Engineer: What is the target, and what does its sequence look like?

Analyst: It is a YkgJ family cysteine cluster protein from Candidatus Onthousia, and the chain shown may be only one domain of it. The target reads: MIEVKAIKRLGNLKEEENLRFRQFLKMNADPDKLDRQFKELHNKYFKIYDCSKCRNCCRELGTVITEDELDAITKTLHIDKEKFKKKYLEEDDDRYKFKTKSCQFLNNNNCKVKKCLPKSCKDYPYTDKEDRLYSMYSIIGNASICPIVYEILEELKKEYNFR

Engineer: And the binder we start from?

Analyst: It is a 90-residue minibinder, and residue numbers count along each chain. The starting binder reads: GKKEEERRNMLILERHVDKAYRYYKKWLKKKRDGNAEDGLTDEEFQEEKEKILEALLNSKLPDSIKKAIRENLGSDDPEEFFRNLVELAQ

Backbone model:
């Protein structure tokens, strides 16, 4: 298991290699097979890693929230939606993101909104979604944040004999 | 910085390559099976292509990339459109 405090350095060291791997996959991979490989590795590493003990994506990325999700969250937390929005959020296209890097719902590694979790948090890091071949740049960016993404990319390179 | 701008540009381009791929697959499905309800006709694909082009040209992409978009993504052939978009997002 990779320790969270090492992931930024490890991911950054692999970035150039991972970008070359992306080009290799665009030339050589079967898109449907790659999706199956991602899904298998996703399921493997989510059994190994405990996100409740990590929370690095909460600290480094925060979350993106729709208007409807914000309604549900503010009702659940019993807080004023417009005051919260004005104080902590800024618009990001048709959604909201925190003004700060770290998610304001994180308190001592505990997510205050786990009962009404935004879709972006449920789906992160998207390694079990379809059509991964044309989303590799985004995935590679997460290898310096999420140990699971780092592990998946290292294993995929082995499966393709990439090195 | 310039490195962050390059990342932003690649993320914008990649998002639209991903979208174009899904539409291209749906268009292929309709060509192979005219009864495919989740497929796209020629006209429906052209509508989605125009939305992709409009989104890219109205995005934060630099003018040099927008110029390349206008010069290289004009084909009415869905396969050529997709291939050229992938090439642009190298």
């Amino acid at each position: 298991m990779i320790e969270v405090k090492a992931i930024k350095r490890l991911g950054n060291l692999k970035e150039e290699e991972n970008l070359r791997f992306r080009q290799f996959l665009k030339m050589n991979a079967d898109p449907d097979k790659l999706d199956r490989q991602f899904k298998e590795l996703h399921n493997k590493y989510f059994k190994i890693y405990d996100c409740s003990k990590c929370r690095n994506c909460c600290r480094e990325l925060g979350t993106v929230i729709t208007e409807d999700e914000l309604d549900a969250i503010t009702k659940t937390l019993h807080i004023d939606k417009e005051k919260f929005k004005k104080k902590y959020l800024e618009e990001d296209d048709d959604r909201y993101k925190f003004k700060t890097k770290s998610c304001q719902f994180l308190n001592n590694n505990n997510c205050k909104v786990k009962k009404c979790l935004p879709k972006s948090c449920k789906d992160y890091p998207y390694t079990d979604k379809e059509d991964r071949l044309y989303s590799m740049y985004s995935i590679i960016g997460n290898a310096s944040i999420c140990p699971i993404v780092y592990e998946i990319l290292e294993e995929l390179k082995k499966e393709y004999n990439f090195r | 910085g310039k490195k962050e701008e390059e990342r932003r540009n690649m993320l914008i381009l990649e998002r639209h390559v991903d979208k174009a791929y899904r539409y291209y697959k749906k268009w292929l499905k309709k060509k192979r099976d005219g009864n495919a309800e989740d497929g796209l006709t020629d006209e429906e694909f052209q509508e989605e292509k125009e939305k992709i082009l409009e989104a890219l040209l109205n995005s934060k992409l630099p003018d040099s990339i927008k110029k390349a978009i206008r010069e290289n993504l004009g084909s009415d052939d869905p396969e050529e459109f997709f291939r050229n978009l992938v090439e642009l997002a190298q």

Engineer: Which part of the target does it face?

Analyst: It faces a patch built from helices and a loop. One helical stretch offers Glu15, Arg22, Gln23 and Lys26, with Pro31 further along. The loop from Glu130 to Tyr134 leads into a short helix, Ser135 to Ser138. So the patch has two basic residues, acidic spots at Glu15, Glu130 and Asp131, and two aromatic rings, Tyr134 and Tyr137. Both the structures and the binding outcomes here are computed by models, not measured in a laboratory.

Engineer: How does the starting binder use that patch?

Analyst: Mostly through its helix 1. Arg7, Met10 and Leu11 lie against target Tyr137. Glu14 forms a salt bridge with Arg22 and hydrogen-bonds to the backbone of Met136, Tyr137 and Ser138. Val17 and Tyr21 contact Tyr134, and Lys25 pairs with Asp131. Binder Asp18 sits near Asp131, which has the same charge. From helix 4, Phe82 touches Tyr134, and the backbone of Ala89 hydrogen-bonds to Arg22.

Engineer: The first candidate carries Q90L, at the binder's last residue, in the loop after helix 4. What does leucine do there?

Analyst: Predicted binding is far weaker, so the starting design remains the working design. Gln90 has only slight contact with target Gln23 and Lys26, and with Leu90 the model finds no reliable placement for the binder. So small a contact does not explain so large a drop.

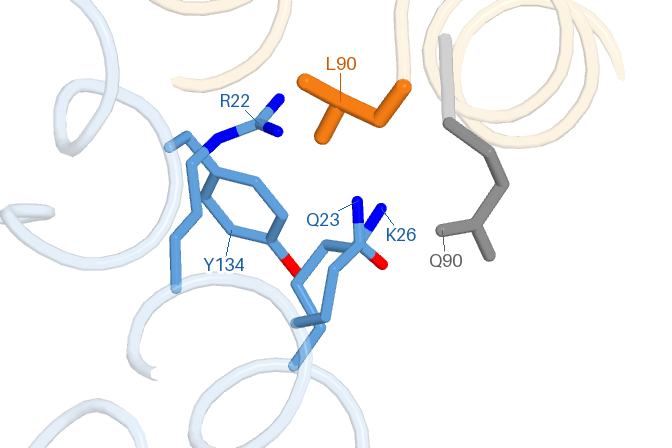
Close-up of Q90L, with the old side chain in gray, the new one in orange and target residues Arg22, Gln23, Lys26 and Tyr134 in blue. The close-ups each come from a single predicted structure, whose polar contacts are dashed; the text goes by what most predictions agree on, which may be fewer bonds.

Engineer: Next is Y21K, on helix 1. Tyr21 lies against target Asp131 and Tyr134. Does a lysine suit that spot?

Analyst: By the model, this candidate is much less likely to bind, and the working design stays as it is. No dependable pose emerges. Lysine's charge is opposite to that of Asp131, but the mutation also removes an aromatic ring beside Tyr134, which may matter more.

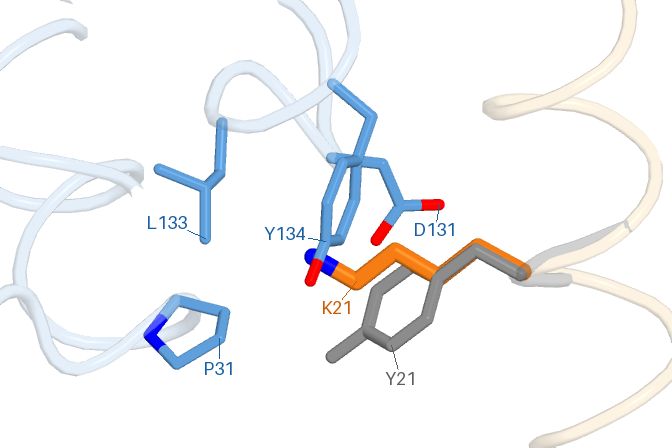
Close-up of Y21K, with the variant laid onto the earlier design's pose and target residues Pro31, Asp131, Leu133 and Tyr134 drawn.

Engineer: What about V17E, also on helix 1, where the valine rests on target Tyr134?

Analyst: Predicted binding is stronger, and V17E is carried forward. Glu17 keeps the contact with Tyr134 and adds salt bridges to Arg22 and Lys26. The likely reason is charge: an acid now faces two basic target residues that valine could not pair with.

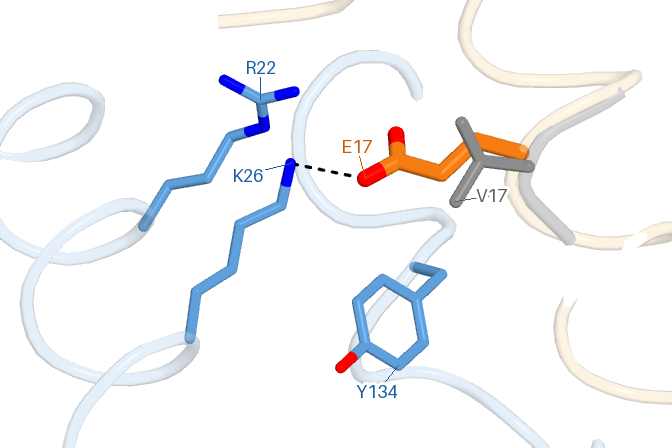
Close-up of V17E, with target residues Arg22, Lys26 and Tyr134 drawn.

Engineer: The next candidate combines three mutations: G1S at the start of the chain, A89V at the end of helix 4, and Q90L again. How does the set fare?

Analyst: It outperforms the working design in silico, so all three are kept. Residue 1 has no steady target contact before or after. Val89 keeps the backbone hydrogen bond to Arg22 that Ala89 makes. Leu90 now packs against Lys26, while binder Val86 loses its contact with Tyr134. The new nonpolar contact may help, but the gain belongs to the set. Q90L alone fails in the earlier background, and nothing here shows which change makes the difference.

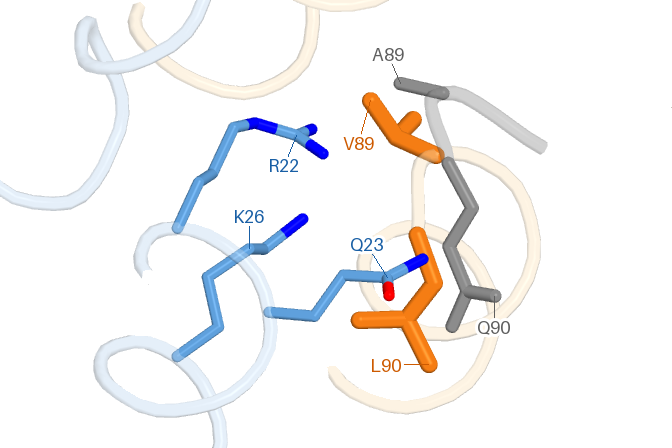
Close-up of Q90L and A89V, with target residues Arg22, Gln23 and Lys26 drawn.

Engineer: Now D18H, on helix 1, where the aspartate sits near target Asp131 and touches Tyr134. What changes with histidine?

Analyst: Predicted affinity rises, and D18H joins the working design. His18 hydrogen-bonds to Asp131 and packs against it, though the contact with Tyr134 is gone. A plausible reason is that the mutation removes a negative charge beside another negative charge and puts a hydrogen-bonding side chain in its place.

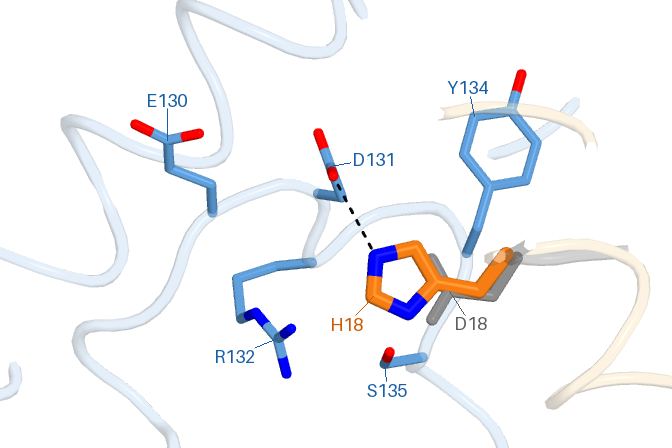
Close-up of D18H, with target residues Glu130, Asp131, Arg132, Tyr134 and Ser135 drawn.

Engineer: Another triple: K3G and E14I on helix 1, with V86Y on helix 4. Lys3 now pairs with target Glu15. Does the trade pay?

Analyst: No, this candidate falls far behind the working design in the predictions, and none of the three is kept. Gly3 loses the salt bridge to Glu15. Ile14 touches Arg22 and Tyr137 but gives up Glu14's salt bridge and backbone hydrogen bonds. Tyr86 does gain contacts with Lys26 and Tyr134, plus a backbone hydrogen bond to Lys26. The whole pose also shifts, and Met10 and Leu11 leave Tyr137. The lost polar contacts probably outweigh the new ones, but the blame can't be divided among the three.

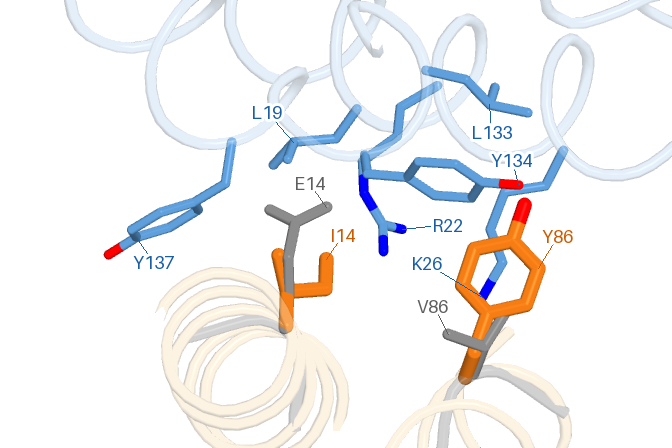
Close-up of E14I and V86Y, with the old binder laid onto the new pose and target residues Leu19, Arg22, Lys26, Leu133, Tyr134 and Tyr137 drawn.

Engineer: Next, three on helix 1 together: E14R, Y21H and R22K. Binder Arg22 only grazes target Asp131, while the other two are well engaged. What happens?

Analyst: Predicted binding is far weaker, with no trustworthy pose, so the working design is unchanged. E14R is a likely contributor, since it sets a positive charge where Glu14 pairs with the target's Arg22. With three changes at once, that remains a suspicion.

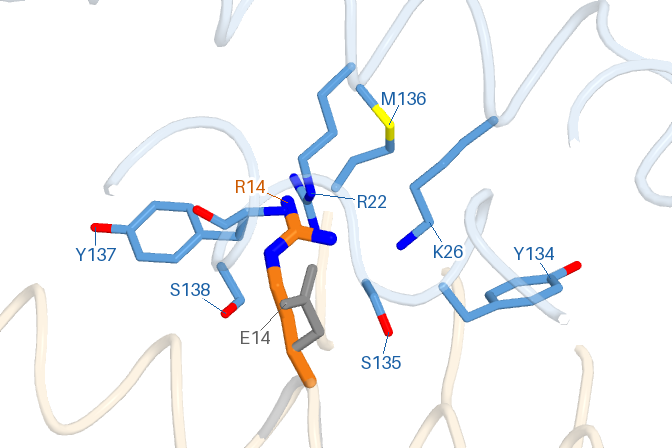
Close-up of E14R, with the variant laid onto the earlier design's pose and target residues Arg22, Lys26, Tyr134, Ser135, Met136, Tyr137 and Ser138 drawn.

Engineer: Y21W keeps an aromatic residue at position 21, where the tyrosine now also reaches target Pro31. Is the larger ring any different?

Analyst: The model sees essentially no difference, and the working design keeps Tyr21. Trp21 still packs against Pro31, Asp131 and Tyr134, and adds a hydrogen bond to Asp131. Retaining an aromatic side chain probably explains the level result, while the extra bond brings no visible gain.

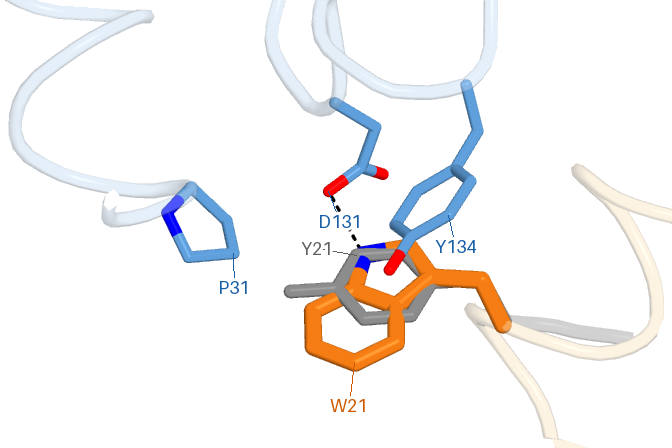
Close-up of Y21W, with target residues Pro31, Asp131 and Tyr134 drawn.

Engineer: On helix 4, F82I replaces the phenylalanine that sits against target Tyr134. How does it score against the working design?

Analyst: Predicted affinity holds about level, so Phe82 stays. Ile82 makes no steady contact with the target, but Val86 gains a backbone hydrogen bond to Lys26. That gain may offset the loss, or the Phe82 contact may simply count for little.

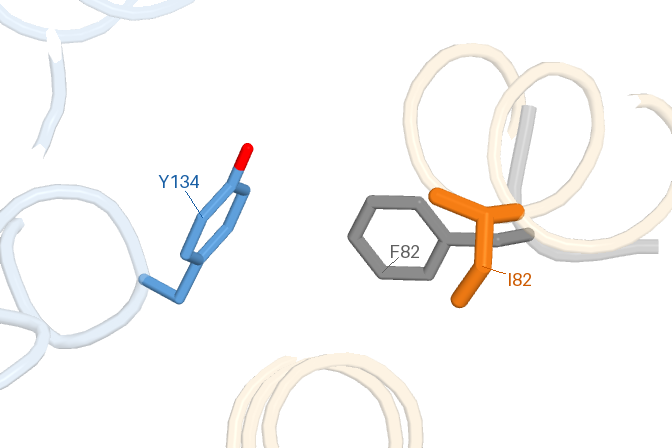
Close-up of F82I, with target residue Tyr134 drawn.

Engineer: K25Q takes away a charge on helix 1, where Lys25 pairs with target Asp131. Is that salt bridge needed?

Analyst: Apparently not much: the candidate is about as likely to bind, by the model, and Lys25 is retained. Gln25 has no steady contact, and Tyr21 also loses its touch on Pro31. The salt bridge probably adds little to the predicted binding.

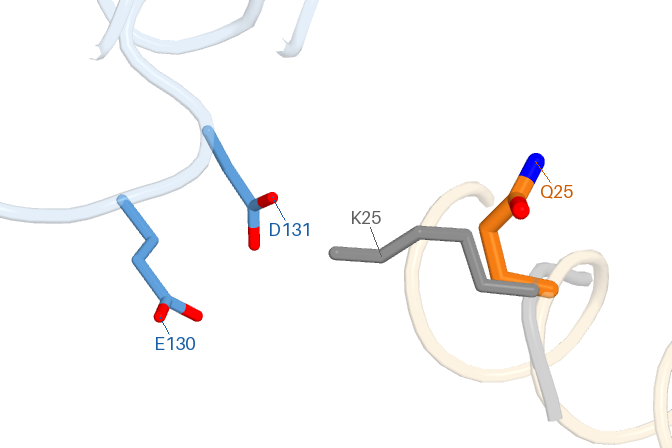
Close-up of K25Q, with target residues Glu130 and Asp131 drawn.

Engineer: E14L now changes position 14 by itself. What does leucine do in place of that glutamate?

Analyst: It underperforms badly in silico, and Glu14 stays. Leu14 still packs against Tyr137, but the salt bridge to Arg22 and the hydrogen bonds to the backbone of Met136, Tyr137 and Ser138 disappear. Leu11 also loses Ser138. Since this is a single mutation, the drop can be assigned to it, most likely because leucine can't replace the charge or the hydrogen bonding.

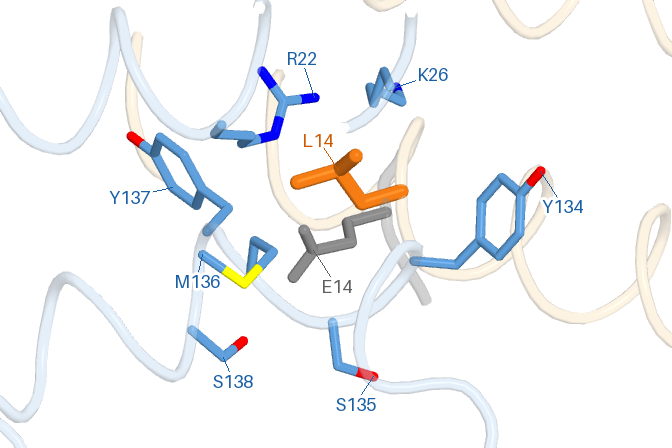
Close-up of E14L, with target residues Arg22, Lys26, Tyr134, Ser135, Met136, Tyr137 and Ser138 drawn.

Engineer: Back to position 21 with Y21E. Can an acid work there?

Analyst: Predicted binding is weaker, though this is not one of the severe drops, and Tyr21 remains. Glu21 still touches Asp131 and Tyr134 but loses Pro31. It also puts a negative charge near Asp131, so repulsion and the missing ring are both reasonable explanations.

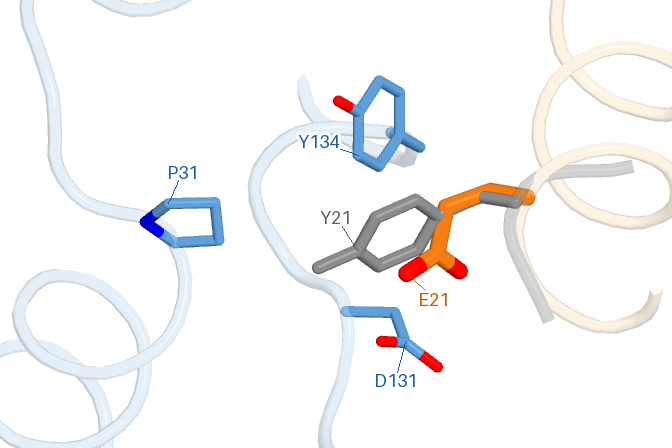
Close-up of Y21E, with target residues Pro31, Asp131 and Tyr134 drawn.

Engineer: Another set: E6V and H18P on helix 1, with V89Q on helix 4. Glu6 only brushes target Tyr137, His18 bonds to Asp131, and the backbone of Val89 bonds to Arg22. Does the set hold together?

Analyst: By the model it is far less likely to bind, with no reliable pose, and the working design carries on without these changes. H18P is the natural suspect, because proline tends to disrupt helices and can't supply histidine's hydrogen bond. The three are not tested separately, though.

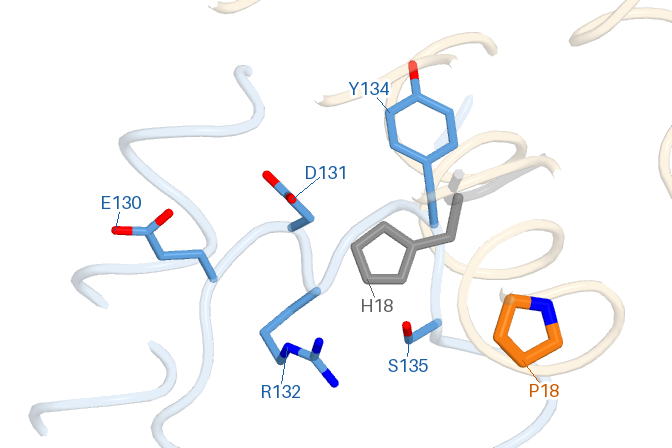
Close-up of H18P, with the variant laid onto the earlier design's pose and target residues Glu130, Asp131, Arg132, Tyr134 and Ser135 drawn.

Engineer: G34S sits in a loop with no steady target contact. Does it register at all?

Analyst: Hardly: predicted affinity is about unchanged, and Gly34 stays. Ser34 doesn't meet the target either, which fits the flat result.

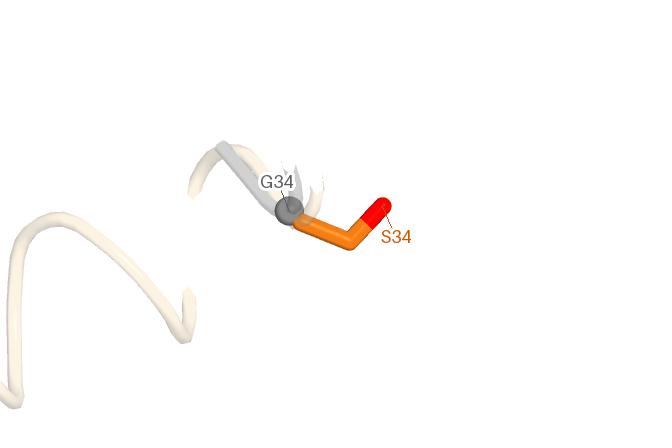
Close-up of G34S, where no target residue is close enough to be drawn.

Engineer: And M10G, E14L and Y21R together, all on helix 1? Met10 lies against target Tyr137.

Analyst: Predicted binding collapses to far below the working design, without a dependable pose, so none is adopted. E14L is already harmful alone, and the set also removes a nonpolar side chain at 10 and an aromatic one at 21. How much those two add is unknown.

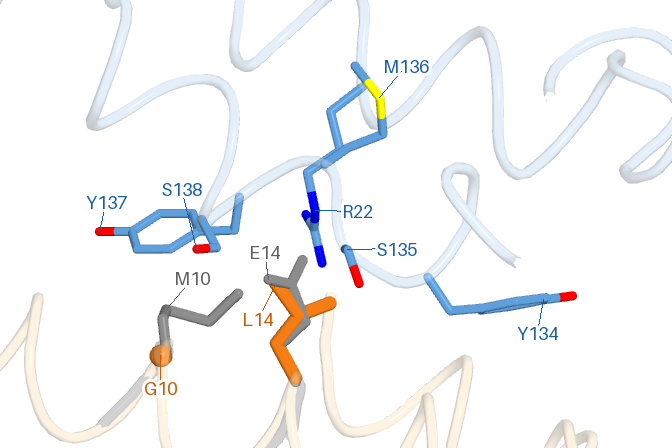
Close-up of E14L and M10G, with the variant laid onto the earlier design's pose and target residues Arg22, Tyr134, Ser135, Met136, Tyr137 and Ser138 drawn.

Engineer: Which design comes out best overall?

Analyst: The one carrying G1S, V17E, D18H, A89V and Q90L, which is predicted to bind far more strongly than the start. The best design reads: SKKEEERRNMLILERHEHKAYRYYKKWLKKKRDGNAEDGLTDEEFQEEKEKILEALLNSKLPDSIKKAIRENLGSDDPEEFFRNLVELVL

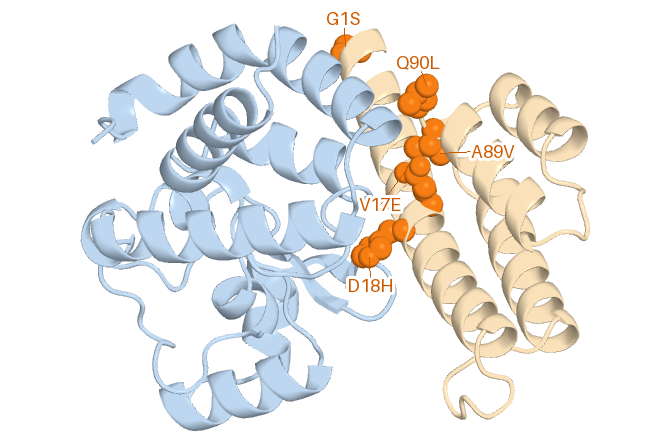
The whole final complex, with the target in pale blue, the binder in pale orange and the side chains that differ from the start as orange spheres.

Engineer: What does this target want from a binder?

Analyst: The predictions favor a helix 1 that matches the patch charge for charge and ring for ring. Position 14 is the clearest case: keep glutamate, which pairs with Arg22 and bonds to the backbone from Met136 to Ser138. Leucine there fails alone, and isoleucine and arginine fail within sets. Position 17 also favors an acid, facing Arg22 and Lys26. Position 21 wants an aromatic: tyrosine and tryptophan come out level, while lysine and glutamate do worse. At 18, near Asp131, histidine is favored over aspartate, and proline is best avoided, though it was tried only in a set.

Nonpolar Met10 and Leu11 cover Tyr137, but neither is tested alone. Positions 25, 34 and 82 tolerate the single changes tried. At the end of the chain, Val89 and Leu90 are favored only together with G1S, so they are best treated as a set. Whether any of these designs really binds is still unknown.